The starting design was a 123-residue nanobody set against a helix and the neighbouring strands of its target, an IraD/Gp25-like domain-containing protein. Every structure and effect described here was computed, and none was measured.

Target sequence: MVTIKDPIIEIEAGTALDSTAKEVYRNLQVLYNTVAGEQALDRDFGIDASILDHPQENAKVLLVAEYVRKTERYEPRASVARVEWTAGQSQDGTMTPKVVIELV

Starting nanobody: EVQLVESGGGVVQPGGSLRLSCAASGFTFSRRAMYWYRQAAGIERELIAAILSDGNAEYVDSVKGRFTISRDNSENTMYLQMNSLRAEDTGLYYCARFNRNYDGSSLDDLMIWGQGTLVTVSS

Here is the predicted structure of the unmutated complex.
């Protein structure tokens, strides 16, 4: 069984780290670390936790789609360029998504 | 107006190959992630592959190693190369993109879909 950790957010190399980039980074941290359904006024905000109930390979595809969709909806100044997967050092097979962001 | 049009479906024997195309218009294709879904009879549509704006791709386990998603941003077209086809790959194949105007009120509005192209794998 593989555990999928909270994502690491990386802004694409060569991007100026101005006030807009910092604001986008913070907004995505909130978005990606919120469980969808917890906001009564906007139940779509956040990441659907039920994705993690799927087998690992299918969960990866669904998570990529979820990060992309939620970024497009809630932070349109950013685009998900790719998601990279890093295995943790844990014996229980931990995987960490790295969500690489371009500013548009 | 956003439009997605699939083509390339057909009848093929097990072990055969098909290449599906999705022609896109009405949006900046090169900036948008694109998806392939499929629907077998009596089953809900299932996501099978995603391709991000930089060409990074992910696949569900059942197609990994057999299907390849790709995109040609200069032609506003996404492709699905399907190799080593099996009877269980039979179904209607849809290209899709998230509906940017989805407001959370109806799940029917989550995706913008093409019309679908039928793939039949039979001996």
């Amino acid at each position: 069984m593989v555990t999928i950790k909270d994502p690491i957010i990386e802004i694409e190399a060569g991007t100026a780290l101005d006030s807009t980039a910092k604001e986008v980074y913070r907004n995505l941290q909130v978005l990606y670390n919120t469980v969808a359904g917890e906001q009564a006024l906007d139940r779509d905000f956040g990441i659907d936790a039920s994705i993690l109930d799927h087998p690992q390979e299918n969960a990866k595809v669904l998570l990529v789609a979820e990060y992309v969709r939620k970024t497009e909806r809630y932070e349109p100044r950013a685009s998900v360029a790719r998601v990279e997967w890093t295995a943790g050092q844990s014996q229980d097979g931990t995987m960490t998504p790295k969500v690489v962001i371009e500013l548009v | 107006e956003v439009q997605l049009v699939e083509s390339g479906g057909g009848v093929v024997q097990p072990g055969g190959s098909l290449r599906l195309s999705c022609a896109a218009s009405g949006f900046t294709f090169s900036r948008r992630a694109m998806y392939w879904y499929r629907q077998a009879a009596g089953i809900e549509r299932e996501l099978i592959a995603a391709i991000l704006s930089d060409g990074n791709a992910e696949y569900v386990d059942s197609v990994k190693g057999r299907f390849t998603i790709s995109r040609d941003n200069s032609e506003n077209t996404m492709y699905l190369q399907m190799n080593s086809l099996r009877a269980e790959d039979t179904g209607l194949y849809y290209c899709a993109r998230f509906n940017r105007n989805y407001d959370g009120s109806s799940l029917d509005d989550l995706m913008i879909w093409g019309q679908g192209t039928l793939v039949t794998v039979s001996s």

Residues are numbered sequentially along each chain, not by an antibody scheme. In CDR1, Ala33 and Tyr35 lay against Val68 and Ala65 of the target helix, and Arg32 formed a salt bridge with its Glu72. CDR3 met the same helix through Phe98, Tyr102 and Leu110. In CDR2, Leu52, Asn56 and Glu58 reached the target strand that includes Ala81 through Trp85. Framework residues completed the interface around the target's Glu57, Asn58 and Val61. Each mutant was made from, and compared with, the best design so far, called the template.

The first mutant carried Ala33→Phe, at a CDR1 position whose methyl group rested on the target's Val68. It was predicted to bind far worse. No reliable binding pose emerged, which suggests that a site suited to a methyl group had no room for a ring.

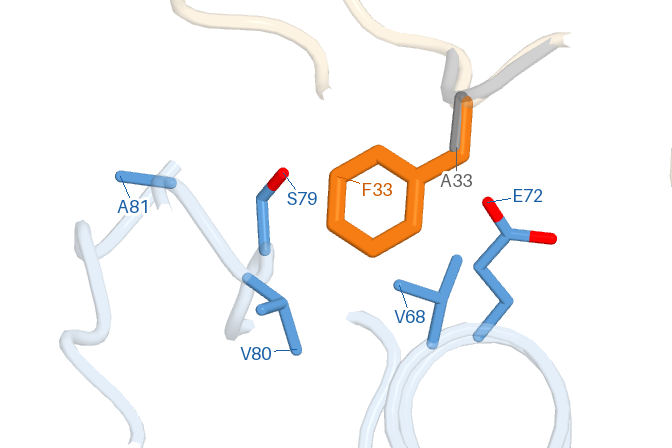
Ala33→Phe laid onto the template's pose, with the old side chain gray, the new one orange, and target residues including Val68 and Glu72 blue. These views use one predicted model apiece and draw its polar contacts as dashes; only those that persist from model to model count as bonds in the text.

Ala33→Tyr put a phenol in place of the same methyl group on the target's Val68. This mutant came out far behind in the prediction. It could not be placed with confidence, and bulk, which tyrosine shares with phenylalanine, was the likely cause.

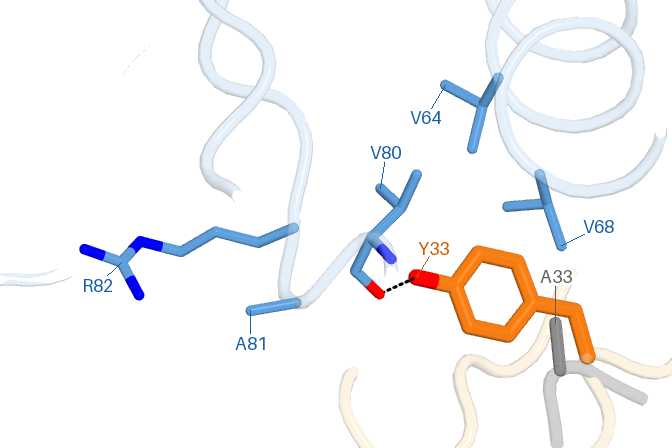
Ala33→Tyr near the target's Val64, Val68 and Val80.

Leu52→Phe and Phe98→Tyr were made together. Leu52 had touched the target's Val64, Ala81 and Arg82, and Phe98 its Ala65, Val68 and Arg69. The double mutant was a far poorer predicted binder. Its pose was uncertain, and this result alone could not assign the loss to either mutation.

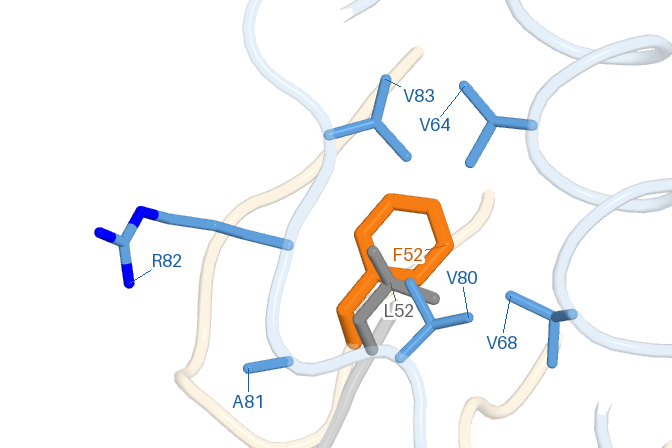
Leu52→Phe from the double mutant, with the target's Val64, Ala81 and Arg82.

Leu52→Phe was then made alone, changing only the side chain that met the target's Val64, Ala81 and Arg82. The prediction put it far behind the template. This one mutation was enough to leave the nanobody without a settled pose, perhaps because a rigid ring could not fit where leucine lay between helix and strand.

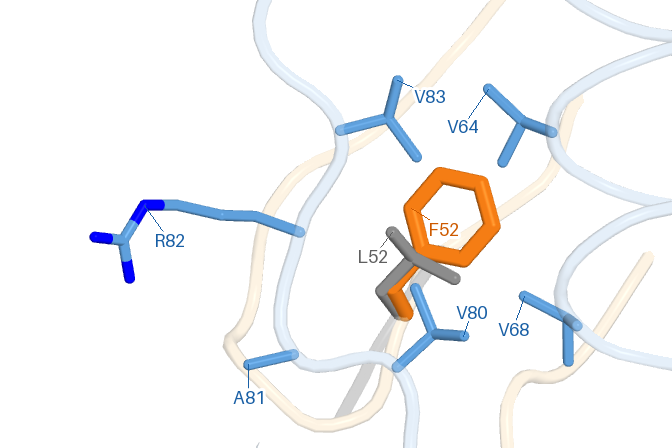
Leu52→Phe laid onto the template's pose, among the target's Val64, Val68, Ala81 and Arg82.

Phe98→Asp exchanged the CDR3 ring covering the target's Ala65, Val68 and Arg69 for a short acid. Predicted binding was about the same, and the template was kept. Asp98 retained the packing on Arg69 but sat near the like charge of the target's Glu72, while the binder's Tyr102 gained a contact with Arg69. Attraction to that arginine may have offset the lost packing and the repulsion.

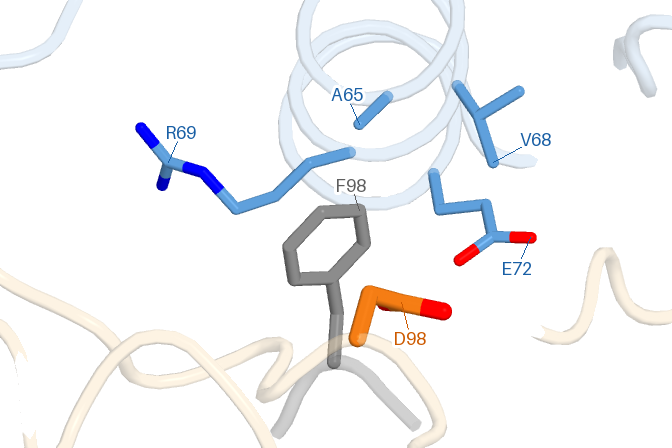
Phe98→Asp beside the target's Ala65, Val68, Arg69 and Glu72.

Phe98→Leu offered a smaller hydrophobic side chain to the same Ala65, Val68 and Arg69 patch of the target. This mutant was predicted to bind worse. It had no dependable pose, so the contacts cannot explain why leucine fared less well than aspartate.

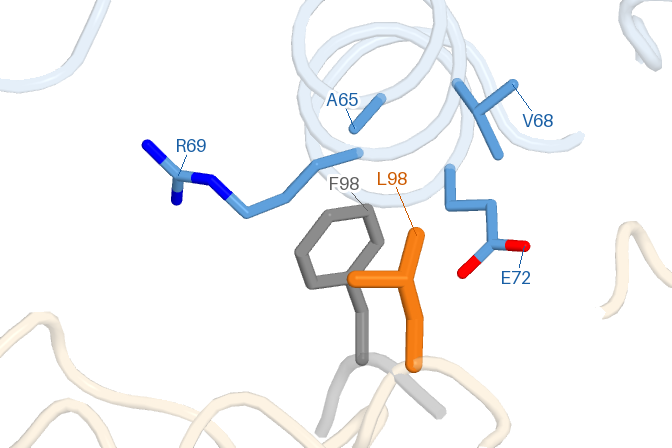
Phe98→Leu with the target's Ala65, Val68 and Arg69.

Tyr35→Glu replaced the CDR1 ring lying on the target's Ala65 with a carboxylate. The result was a poorer predicted binder, with no well-defined placement. Burying a charge costs energy, and an alanine offers nothing to repay it, which may account for the loss.

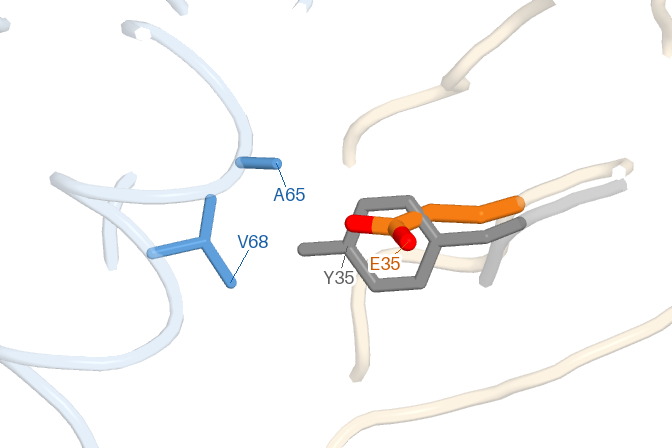
Tyr35→Glu near the target's Ala65 and Val68.

Tyr102→Gln changed a CDR3 residue that had hydrogen-bonded through its backbone to the target's Arg73. The mutant came out ahead in the prediction and became the template. Gln102 kept the backbone bond and also packed against Arg73, probably because a slender, flexible side chain could lie alongside the arginine more easily than a ring.

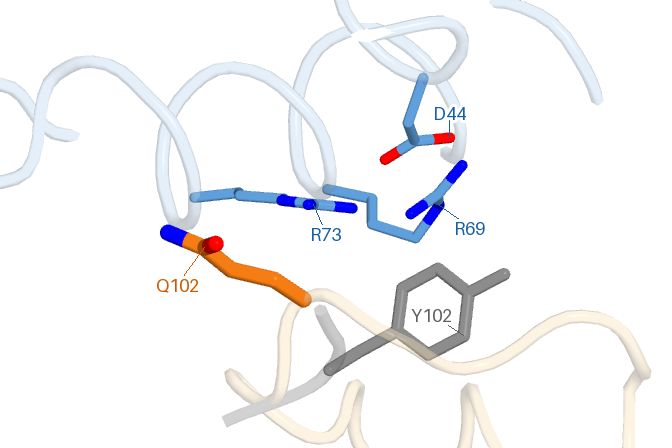
Tyr102→Gln with the target's Asp44, Arg69 and Arg73.

Leu52→Phe and Phe98→Tyr were paired again, now with Gln102 present. In this template Leu52 touched the target's Val64, Ala81 and Arg82, and Phe98 its Ala65 and Arg69. The mutant was predicted to bind far worse. Its pose was unresolved, as it had been with Phe52 alone, so little was learned about Tyr98.

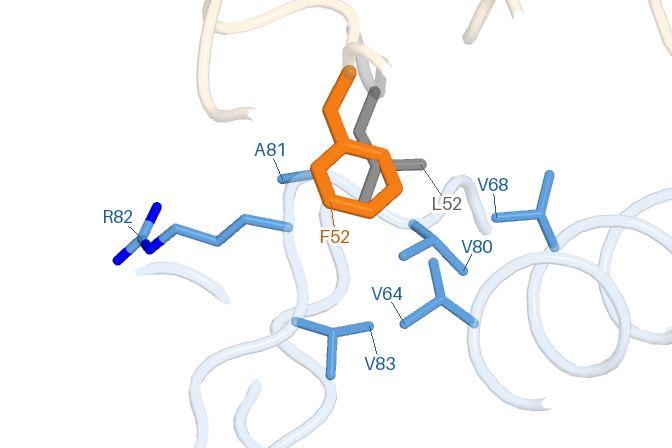
Leu52→Phe with the target's Val64, Val68 and Val80 through Val83.

Leu52→Tyr came with Asp54→Ser. Both original CDR2 residues lay against the target's Ala81 and Arg82; the leucine also touched Val64, and the aspartate formed a salt bridge with Arg82. The pair fell far behind in the prediction and gave no trustworthy pose. Added bulk and the removal of a charge partner were both plausible causes.

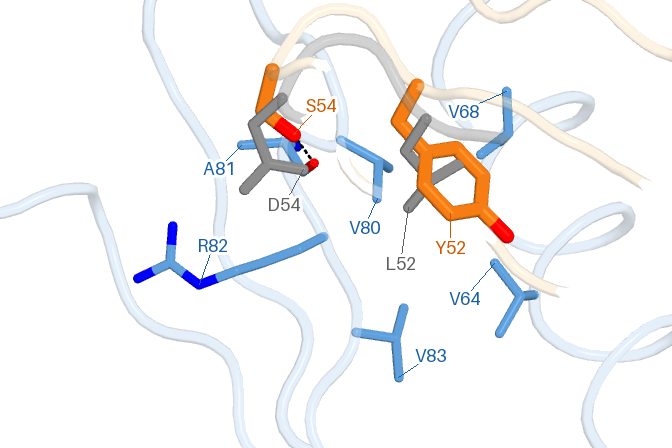
Leu52→Tyr and Asp54→Ser near the target's Val64, Ala81 and Arg82.

Another mutant combined Leu52→Phe, at the contact with the target's Val64, Ala81 and Arg82, with Leu110→Glu, where the leucine had leaned on the target's Arg69. It was a much poorer predicted binder, and its position on the target was unclear. Glutamate could in principle pair with arginine, but Phe52 probably masked whatever it did.

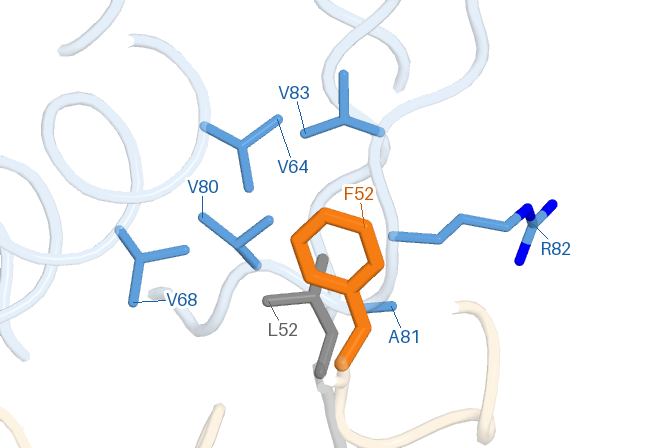
Leu52→Phe, shown with the target's Val64, Val80, Ala81 and Arg82.

Ala33→Glu introduced an acid where the methyl group had met the target's Val68. This mutant was predicted to bind worse. Glu33 still touched Val68 but lay close to the target's Glu72. Elsewhere, the binder's Val60 picked up a contact with the target's Val61, and the binder's Lys64 approached the target's Lys60. The flexible chain seemed easier to accommodate than a ring, and the two like-charge pairs were the likely penalty.

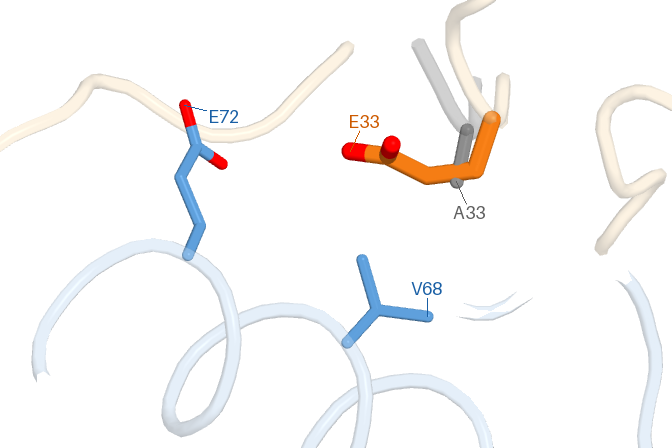
Ala33→Glu beside the target's Val68 and Glu72.

Leu52→Tyr was next made singly, again at the contact with the target's Val64, Ala81 and Arg82. It came out far behind in the prediction, without a convincing pose. Both rings had now been costly on their own, supporting the idea of a tight space around Leu52.

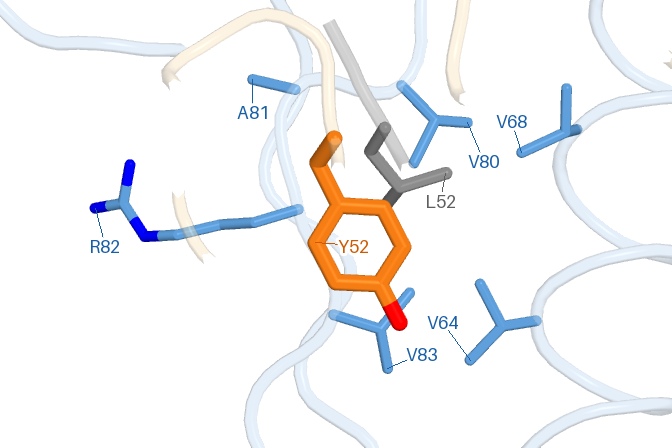
Leu52→Tyr among the target's Val64, Val68, Ala81 and Arg82.

Asn56→Ser shortened a CDR2 residue that had packed against the target's Arg82 and hydrogen-bonded to the backbone of its Val83. The mutant was about level in the prediction and was not carried forward. Ser56 only grazed Ala81 and Arg82, so the lost bond seemed to be worth little, as is common where water can take its place.

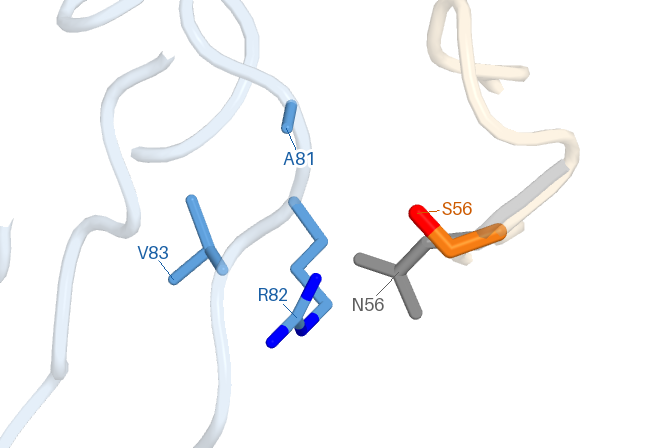
Asn56→Ser with the target's Ala81, Arg82 and Val83.

Arg100→Glu and Asp109→Lys reversed two charges in CDR3. Arg100 had hydrogen-bonded to the backbone of the target's Glu72, whereas Asp109 had no lasting target contact. This mutant was a better predicted binder, and both mutations joined Gln102 in the template. Glu100 packed against Glu72 and made a backbone hydrogen bond to the target's Arg73, while the binder's Asp103 gained a contact with the target's Asp44. Lys109 found no steady partner on the target. The loop may have settled into a better position, though neither mutation can be credited alone.

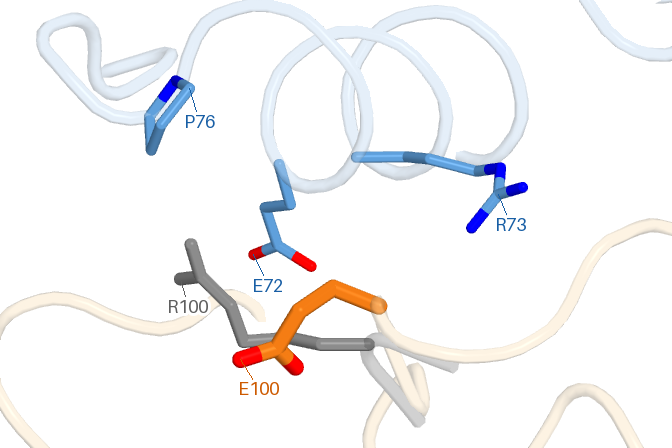
Arg100→Glu near the target's Glu72, Arg73 and Pro76.

Arg32→Trp put an indole in place of the CDR1 arginine paired with the target's Glu72. The mutant was predicted to bind far worse and could not be placed reliably. Loss of the salt bridge was a likely reason, although the bulk of tryptophan may also have mattered.

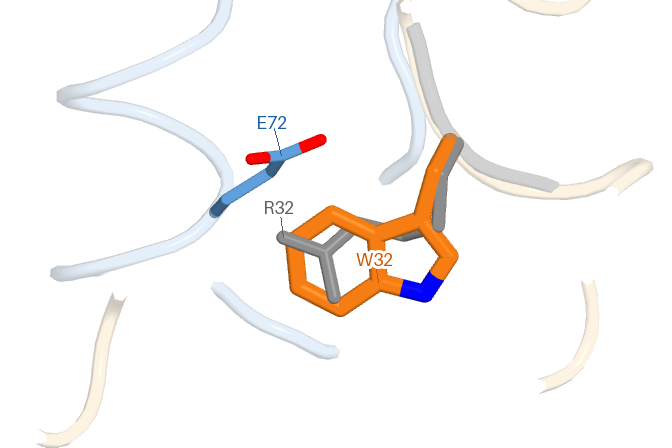
Arg32→Trp laid onto the template's pose, with the target's Glu72.

Ser53→Ile enlarged a CDR2 residue that had only brushed the target's Ser79, Val80, Ala81 and Glu102. It was predicted to bind better and became the template. Ile53 packed against Val80 and Ala81, presumably covering nonpolar strand surface that serine had left largely open.

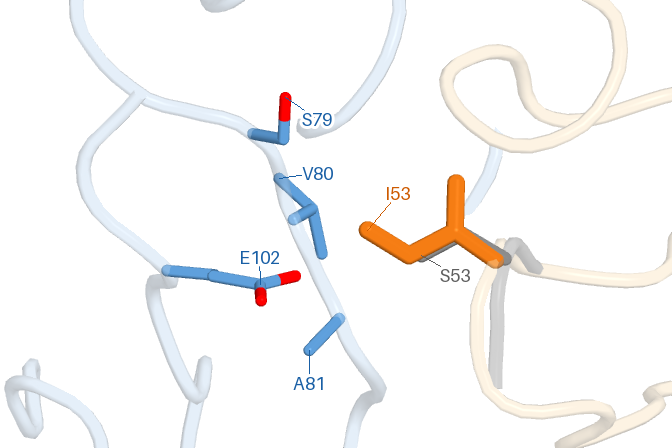
Ser53→Ile with the target's Ser79, Val80, Ala81 and Glu102.

Ile53→Ser was combined with Glu100→Tyr. Ile53 had rested on the target's Val80 and Ala81, while Glu100 had touched its Glu72 and made a backbone bond to its Arg73. The mutant came out far behind in the prediction. Ser53 made only glancing contact, Tyr100 touched Glu72 without the bond to Arg73, and the binder's Arg32 lost its salt bridge to Glu72. Undoing the isoleucine's gain probably explained part of the loss, and tyrosine may have disturbed the salt bridge, but it was never tested alone.

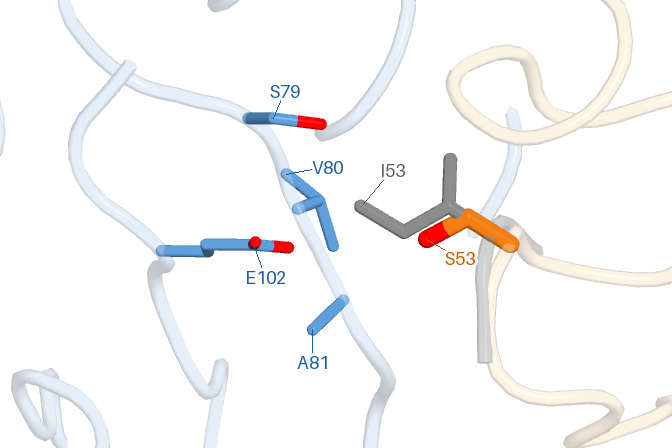
Ile53→Ser beside the target's Ser79, Val80 and Ala81.

The best design overall carried Ser53→Ile, Arg100→Glu, Tyr102→Gln and Asp109→Lys. It was predicted to bind far better than the starting design, and its interface was modelled with confidence.

Final nanobody: EVQLVESGGGVVQPGGSLRLSCAASGFTFSRRAMYWYRQAAGIERELIAAILIDGNAEYVDSVKGRFTISRDNSENTMYLQMNSLRAEDTGLYYCARFNENQDGSSLDKLMIWGQGTLVTVSS

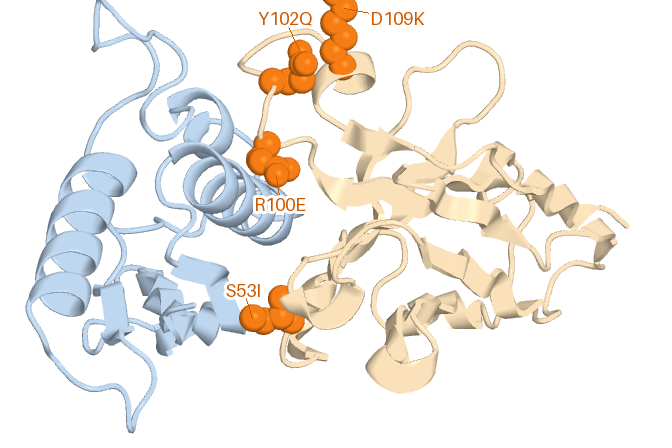
The final complex, with the target pale blue, the binder pale orange, and the side chains that differ from the start as orange spheres.

For this target, the predictions favored a closely fitted nonpolar centre. The binder's Leu52 spanned the target's Val64, Val68, Ala81 and Arg82, Ile53 covered its Val80 and Ala81, and Tyr35 lay on its Ala65. Binder position 33 did best as a small alanine. Phe98 covered the helix, although aspartate served about equally well and leucine did not.

Around that centre, the favored design placed complementary polar groups. Its Arg32 paired with the target's Glu72, its Asp54 with Arg82, and its Arg31 with Glu102, though only Arg32 was mutated alone. In CDR3, the predictions preferred glutamine at 102 and the combination of Glu100 with Lys109, with the loop making backbone hydrogen bonds to the target's Arg73 and Asp44. Binder position 56 accepted either asparagine or serine. The changes to avoid in the binder, by these predictions, were aromatic rings at 33 or 52, glutamate at 33 or 35, and tryptophan in place of Arg32.